# Fitting a Minibinder to a DUF627 Protein

Let's begin with a phenylalanine. Its aromatic ring sits on a helical face of our target, a DUF627 domain-containing protein from Morella rubra, among nonpolar side chains and a scattering of charges.

Here is the target: MLECNRALAALQRGNHTKALKLIKESISRHSSDNISNHGSAILHRALGDIHFKTAALIVDSNTKCKHLNHAAEAARQALAFSKKSIPLALFHAKVLFELAAIHDDNKGYQEVIQECERALMIEDPTDPIKDSIFEEDIIRRTHRSFDPRISD

And here is our starting binder, 64 residues long: LEEIIKRALKAVKGAKSREEKRKIVKAALREHDAEAEREGLTKTEVNKGRVKIFIALDEQFLKN

In silico complex, binder last:
Amino acid sequence: MLECNRALAALQRGNHTKALKLIKESISRHSSDNISNHGSAILHRALGDIHFKTAALIVDSNTKCKHLNHAAEAARQALAFSKKSIPLALFHAKVLFELAAIHDDNKGYQEVIQECERALMIEDPTDPIKDSIFEEDIIRRTHRSFDPRISD
Amino acid sequence: LEEIIKRALKAVKGAKSREEKRKIVKAALREHDAEAEREGLTKTEVNKGRVKIFIALDEQFLKN
Repeated sequence: MLECNRALAALQRGNHTKALKLIKESISRHSSDNISNHGSAILHRALGDIHFKTAALIVDSNTKCKHLNHAAEAARQALAFSKKSIPLALFHAKVLFELAAIHDDNKGYQEVIQECERALMIEDPTDPIKDSIFEEDIIRRTHRSFDPRISD
Repeated sequence: LEEIIKRALKAVKGAKSREEKRKIVKAALREHDAEAEREGLTKTEVNKGRVKIFIALDEQFLKN
């Protein structure tokens, strides 16, 4: 999982192409090696974060949607490996919110609400990621800039 | 809606359990829905407000 830190470090330095390359190589290698569900969730979460942060820099709504859709797919893949992770569920919800907000889509907002309600009701949360590896530095700084009123 | 979120954030910061946090979120959602009904908001406007409540309070879900 140190490979995720290298990809996320490249992302923090603004090198989105290198970050994508590093994380895709790591996913491909570990998919062949049958790594743990915990490791797979971490890798797909990192892929999602890279796309999510790339989308934040994009003005064109079609290109922004493409990256947000990739982020949502990565979040769903991560959740397939760790369905009871509250951090993963909330990341997925935030991606879906950004997607819904582009066209003010009521069906999109309903989907966000369903994911948030699911996360709220998780009783025995699994958190296979000590959030300190990913979410402590990069995700929390991203969340600091992620204000529900920004979509205004 | 901003007042609802501000009160809920203050209340959630004082909450000592996930169940207390759930109750605070549900109360905020009910207050928003009641206000939205009085103001005649569209379904989209109601749901967008619900999402804003969830997203604004998400940090507190992680600290349970």

Every structure and binding effect we discuss is computed, and none is measured at the bench.

The binder's third helix lies along this face, running from the target's N106, past F97, to I86. Its second helix meets the target around L120. We compare each mutant with the baseline, meaning the best design so far, and mutations carry forward only when the mutant improves on it.

## 1. V25->Y and F54->I

After V25->Y and F54->I, the binder shows a predicted loss in affinity. On helix 2, the tyrosine rests against the target's L120, as the valine does. On helix 3, position 54 keeps the target's C116 but trades E117 for I113. Both side chains change shape, so we can't say which is responsible.

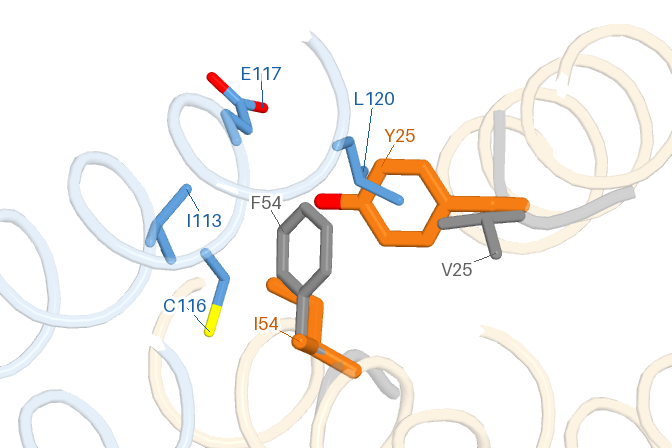
F54->I and V25->Y near target I113, C116, E117 and L120, with old side chains gray, new ones orange and target residues blue. Here and below, any dashes link polar atoms that lie close in one sampled model; the text follows the consensus of the predictions, so the two can differ.

## 2. R18->N and L62->R

Swapped into the baseline, R18->N and L62->R impair modelled binding. On helix 2, R18 hydrogen-bonds to the target's backbone at I122, while the shorter asparagine finds no lasting partner. Near the end of helix 3, R62 forms salt bridges with the target's D131 and E135 but lets go of I86. The new charge pairs apparently don't cover the losses.

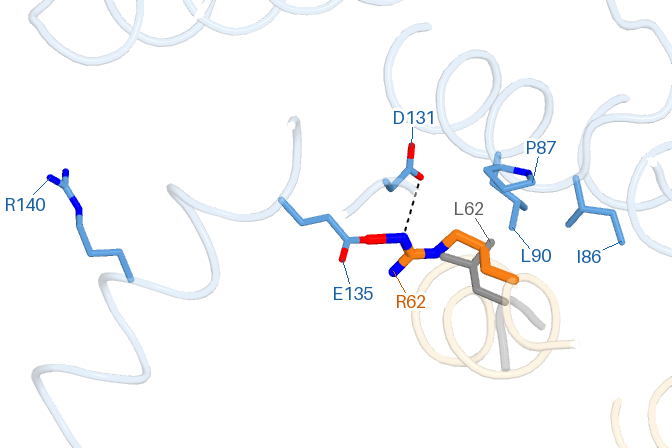
L62->R beside target I86, P87, L90, D131 and E135.

## 3. R38->K and V51->L

The R38->K, V51->L mutant is one to drop: it is predicted to bind far worse. Position 38, on helix 2, makes no regular contact either way. In the middle of helix 3, L51 meets the same target residues as valine, F97, Y109, V112 and I113, but the binder's T44 loses the target's D104. Perhaps the extra bulk nudges the helix out of place.

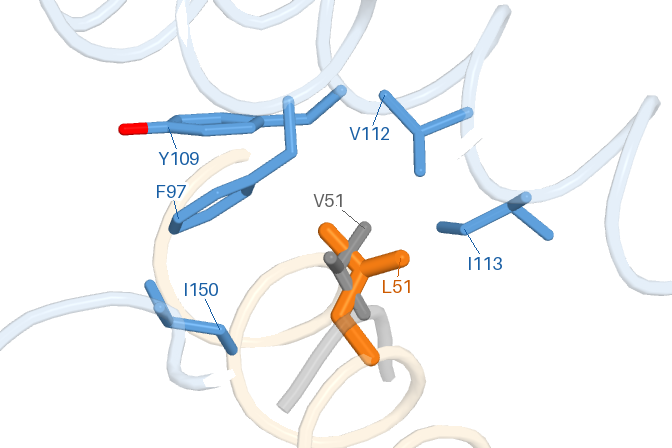
V51->L among target F97, Y109, V112 and I113.

## 4. R18->I and L62->F

After R18->I and L62->F, computed affinity falls. An isoleucine side chain cannot donate a hydrogen bond, so the link to the target's I122 disappears. F62 covers the target's I86, P87 and L90, just as leucine does. The missing bond is the visible cost, though the ring may also fit less well.

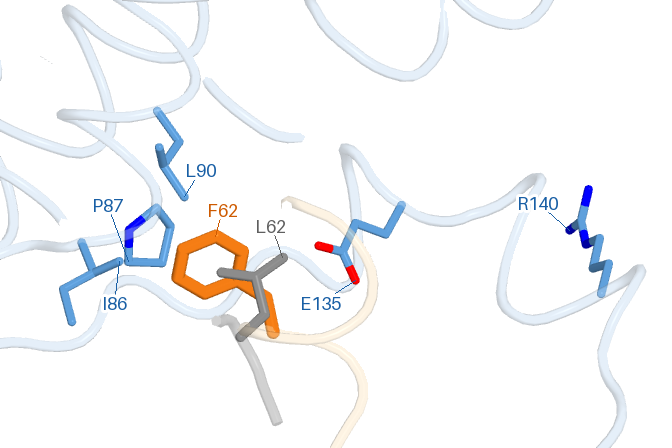
L62->F against target I86, P87 and L90.

## 5. R18->V and N47->H

Introduced together, R18->V and N47->H severely weaken predicted binding. In the baseline, R18 bonds to the target's I122, while N47, on helix 3, hydrogen-bonds to the target's N106 and leans on I113. The mutant can't be placed reliably on the target, so blaming the loss of those polar links is only an inference.

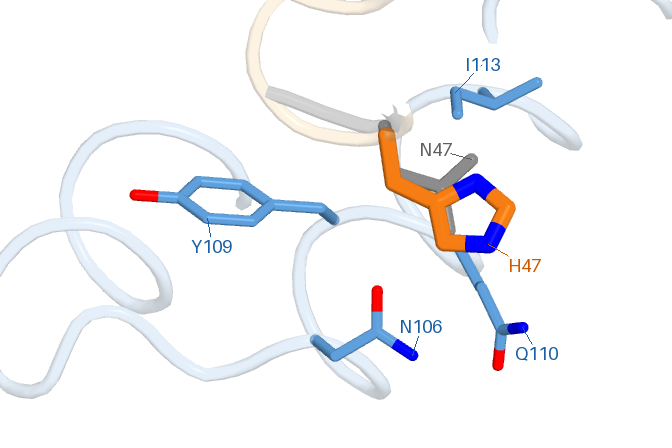
N47->H, laid onto the earlier design's pose, near target N106, Y109, Q110 and I113.

## 6. K26->M and L62->G

The K26->M, L62->G mutant is set aside, with weaker binding expected. Neither residue at 26, on helix 2, engages the target consistently. Glycine at 62 gives up leucine's hold on the target's I86, P87 and L90, and it tends to loosen helices too. Either effect could contribute.

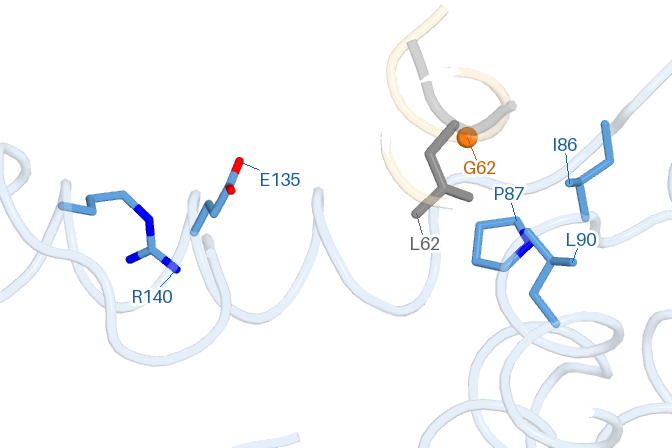
L62->G facing target I86, P87 and L90.

## 7. V51->A and E59->K

After V51->A and E59->K, the binder shows a predicted gain in affinity, and both mutations enter the baseline. Alanine keeps the target's F97 and V112 while releasing Y109 and I113. Further along helix 3, K59 makes a salt bridge to the target's E136, where glutamate has no steady partner.

Now notice the neighbours: the binder's K52, F54 and I55 pick up the target's F97, L120 and A93, respectively. A smaller residue at 51 may let the helix settle closer, although the new charge pair could also explain the gain.

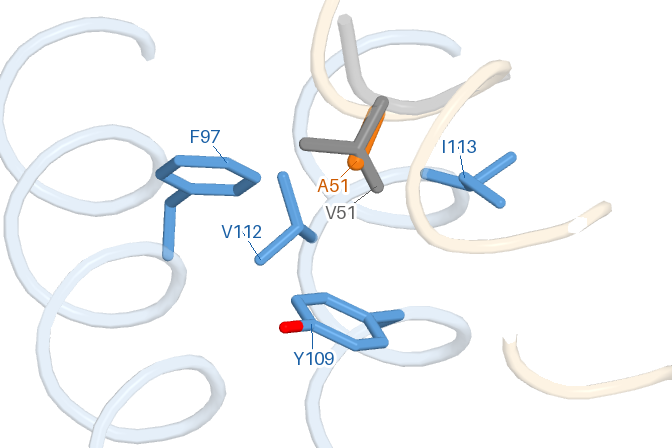
V51->A among target F97, Y109, V112 and I113.

## 8. K52->E and F54->I

Swapped into this new baseline, K52->E and F54->I sharply impair computed binding. Position 52 stays on the target's F97 despite its reversed charge. Isoleucine at 54 retains the target's I113 and C116 but not E117 or L120. The binder also loses K48's salt bridge to target D104 and I55's contacts with target A93 and K94, suggesting a disturbance along the helix.

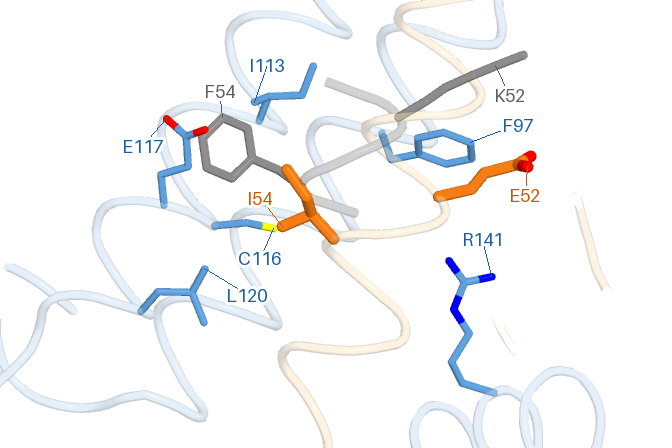
F54->I and K52->E with target F97, I113, C116, E117 and L120.

## 9. E3->L, K52->E and F54->I

The E3->L, K52->E, F54->I mutant is dropped, as it is modelled to bind far worse. Position 3, on helix 1, stays out of the interface with either side chain. The previous mutant's losses recur at the binder's 48, 54 and 55, so adding this leucine offers no evident rescue.

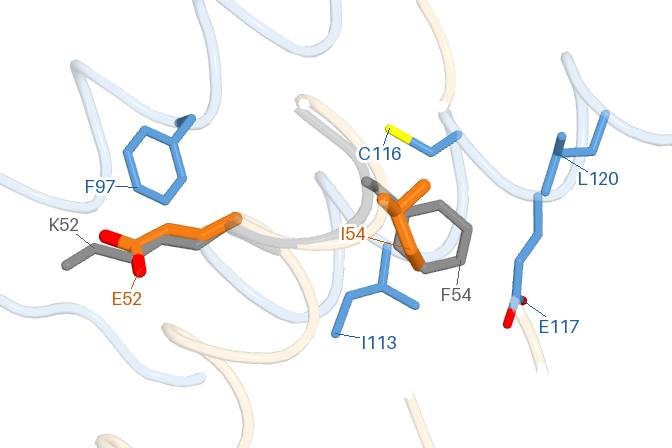
F54->I and K52->E beside target F97, I113, C116, E117 and L120.

## 10. R18->I, K43->S and F54->I

After R18->I, K43->S and F54->I, we see a large loss in predicted affinity. Early in helix 3, serine turns lysine's simple contact with the target's N106 into a hydrogen bond. Against that, I18 forfeits the bond to the target's I122, I54 holds only the target's C116, and the binder's I55 leaves target A93. Those losses plausibly outweigh the new bond.

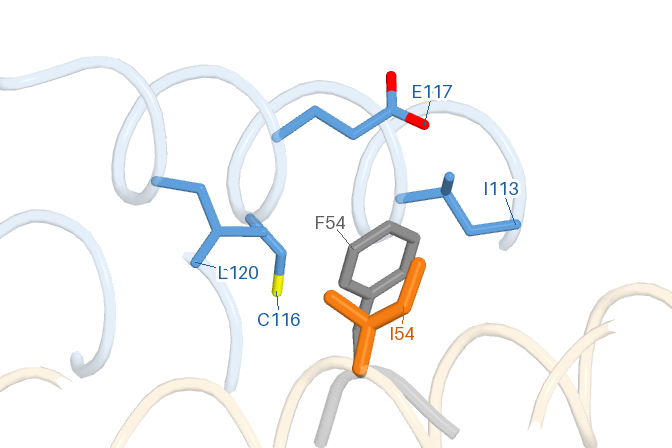
F54->I near target I113, C116, E117 and L120.

## 11. K21->L and K52->E

Placed in the baseline, K21->L and K52->E boost modelled binding, and we carry both forward. On helix 2, an unengaged lysine becomes a leucine resting on the target's L120, a natural nonpolar match. E52 stays against the target's F97. The binder's V25 and F61 gain target L120 and L90, respectively, while its K48 loses the bridge to target D104 and its F54 leaves target L120. Better cover of L120 by helix 2 is an appealing explanation, but neither mutation is tested alone.

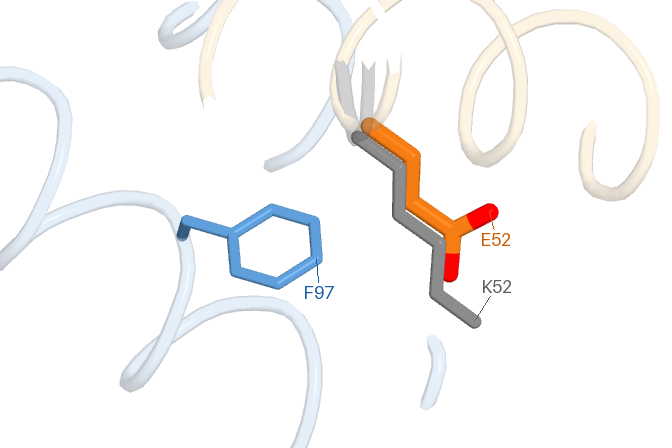
K52->E next to target F97.

## 12. E3->L, R7->K and F54->I

The E3->L, R7->K, F54->I mutant is a keeper: it is predicted to bind better and becomes the baseline. Neither helix 1 position has a steady target contact, before or after. Position 54 exchanges the target's I113 and E117 for L120, keeping C116. The binder's R18, K48 and I55 gain target I86, F97 and C116, respectively, though R18 loses a backbone bond to target L120, and F61 leaves target L90 and L120.

Every earlier mutant with F54->I fares poorly, yet this sequence differs from mutant 9 only by K21->L and R7->K. What isoleucine offers at 54 seems to depend on its surroundings.

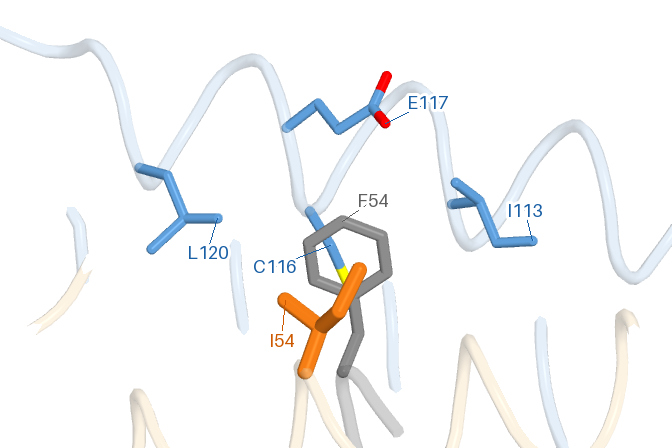
F54->I against target I113, C116, E117 and L120.

## 13. I55->Y and K59->E

After I55->Y and K59->E, expected affinity is about level with the baseline, which stays. Tyrosine keeps the target's C116 and swaps A93 and F97 for L90 and K94. The binder's K59 by now sits near the target's K94, and glutamate removes that like-charge pairing while only grazing target L90. The binder's I54 also loses target L120. Gains and losses may simply cancel.

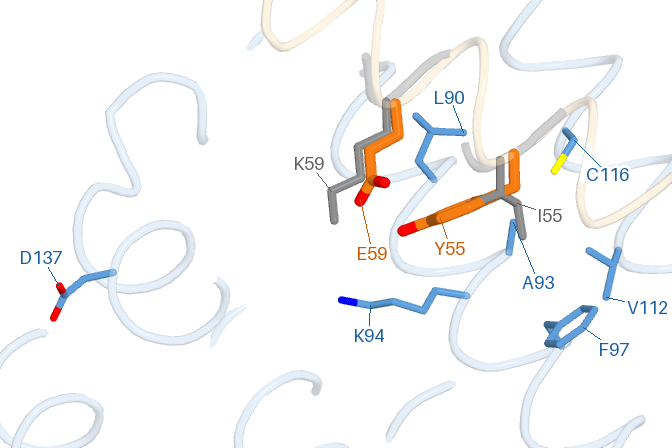
I55->Y and K59->E among target L90, A93, K94, F97 and C116.

## 14. N47->M and L62->I

Swapped in together, N47->M and L62->I greatly reduce predicted binding. Methionine touches the target's Q110 and I113 but lacks asparagine's hydrogen bond to N106. Isoleucine, branching closer to the backbone than leucine, keeps the target's P87 and L90 but misses I86. The binder's R18 shifts from target I86 to L120, and its K48 and I54 lose target F97 and L120, respectively. With both ends of helix 3 altered, we can't divide the blame.

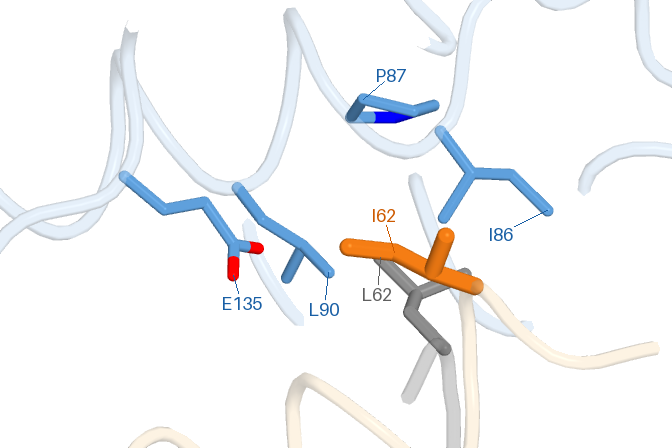
L62->I beside target I86, P87 and L90.

## 15. R22->Y and A51->M

The R22->Y, A51->M mutant goes no further, with far weaker binding computed. On helix 2, the baseline's R22 bonds to the target's L120 backbone, lies against L120 and M121, and pairs with E123. Tyrosine lacks that positive charge, and methionine may crowd alanine's spot by the target's F97 and V112. No trustworthy bound arrangement emerges, so these remain conjectures.

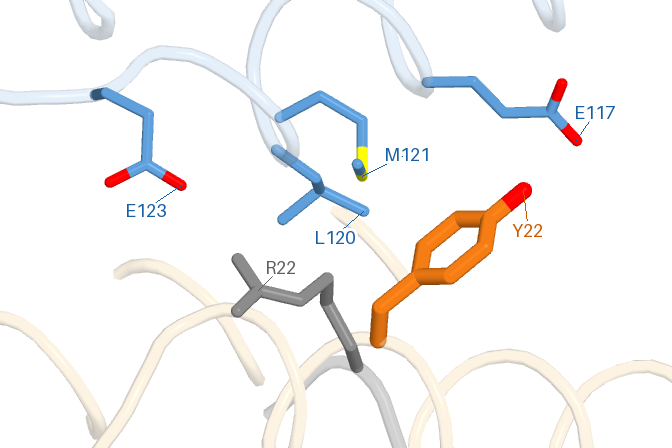
R22->Y near target E117, L120, M121 and E123.

## 16. K48->G and I54->L

After K48->G and I54->L, predicted affinity declines. Lysine's long side chain lies against the target's F97 and Y109, which glycine scarcely reaches. Leucine at 54 keeps the target's C116 but trades L120 for I113, and the binder's I55 loses target C116. The binder's R18 regains bonds to the target's backbone at L120 and I122, apparently without making up the difference.

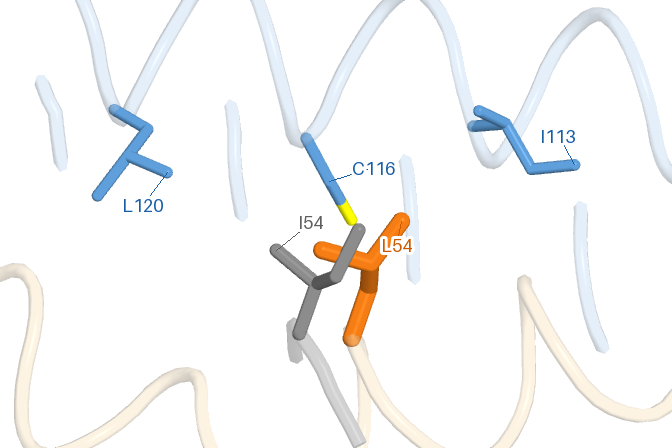
I54->L with target I113, C116 and L120.

## What this target wants

Our best design is mutant 12, predicted to bind far better than the start, with a confidently modelled interface. It carries E3->L, R7->K, K21->L, V51->A, K52->E, F54->I and E59->K.

Here is its sequence: LELIIKKALKAVKGAKSREELRKIVKAALREHDAEAEREGLTKTEVNKGRAEIIIALDKQFLKN

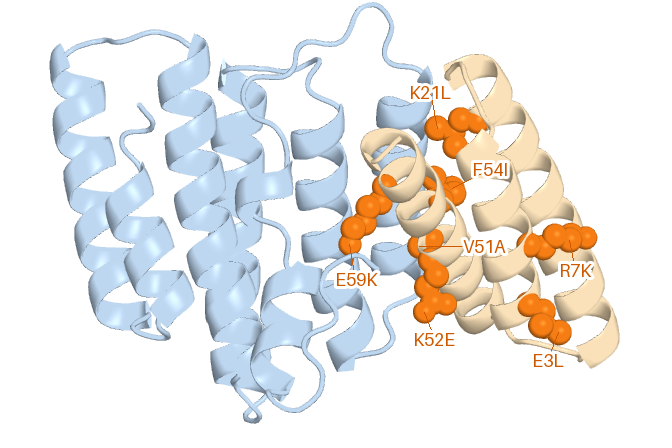
The whole final complex, with the target pale blue, the binder pale orange and side chains that differ from the start as orange spheres.

So what do we take home? Every mutant changes several residues, so our lessons about single positions are inferences.

At the centre, the predictions favor a small alanine at binder position 51, facing the target's F97 and V112. Around it they favor a long side chain at 48 and nonpolar bulk at 54 and 55, near the target's C116. The choice at 54 depends on context, and 55 tolerates tyrosine when paired with E59.

Toward the edges, they favor binder leucines at 21, against the target's L120, and at 62, across the target's I86, P87 and L90. They also favor keeping the binder's polar anchors: R18 for the target's backbone, R22 for its backbone and E123, and N47 for its N106.

They disfavor mutants that enlarge position 51, replace those anchors or L62, or put glycine on the contact face of helix 3. And a new salt bridge or hydrogen bond is no promise of better predicted binding when existing contacts are lost along the way.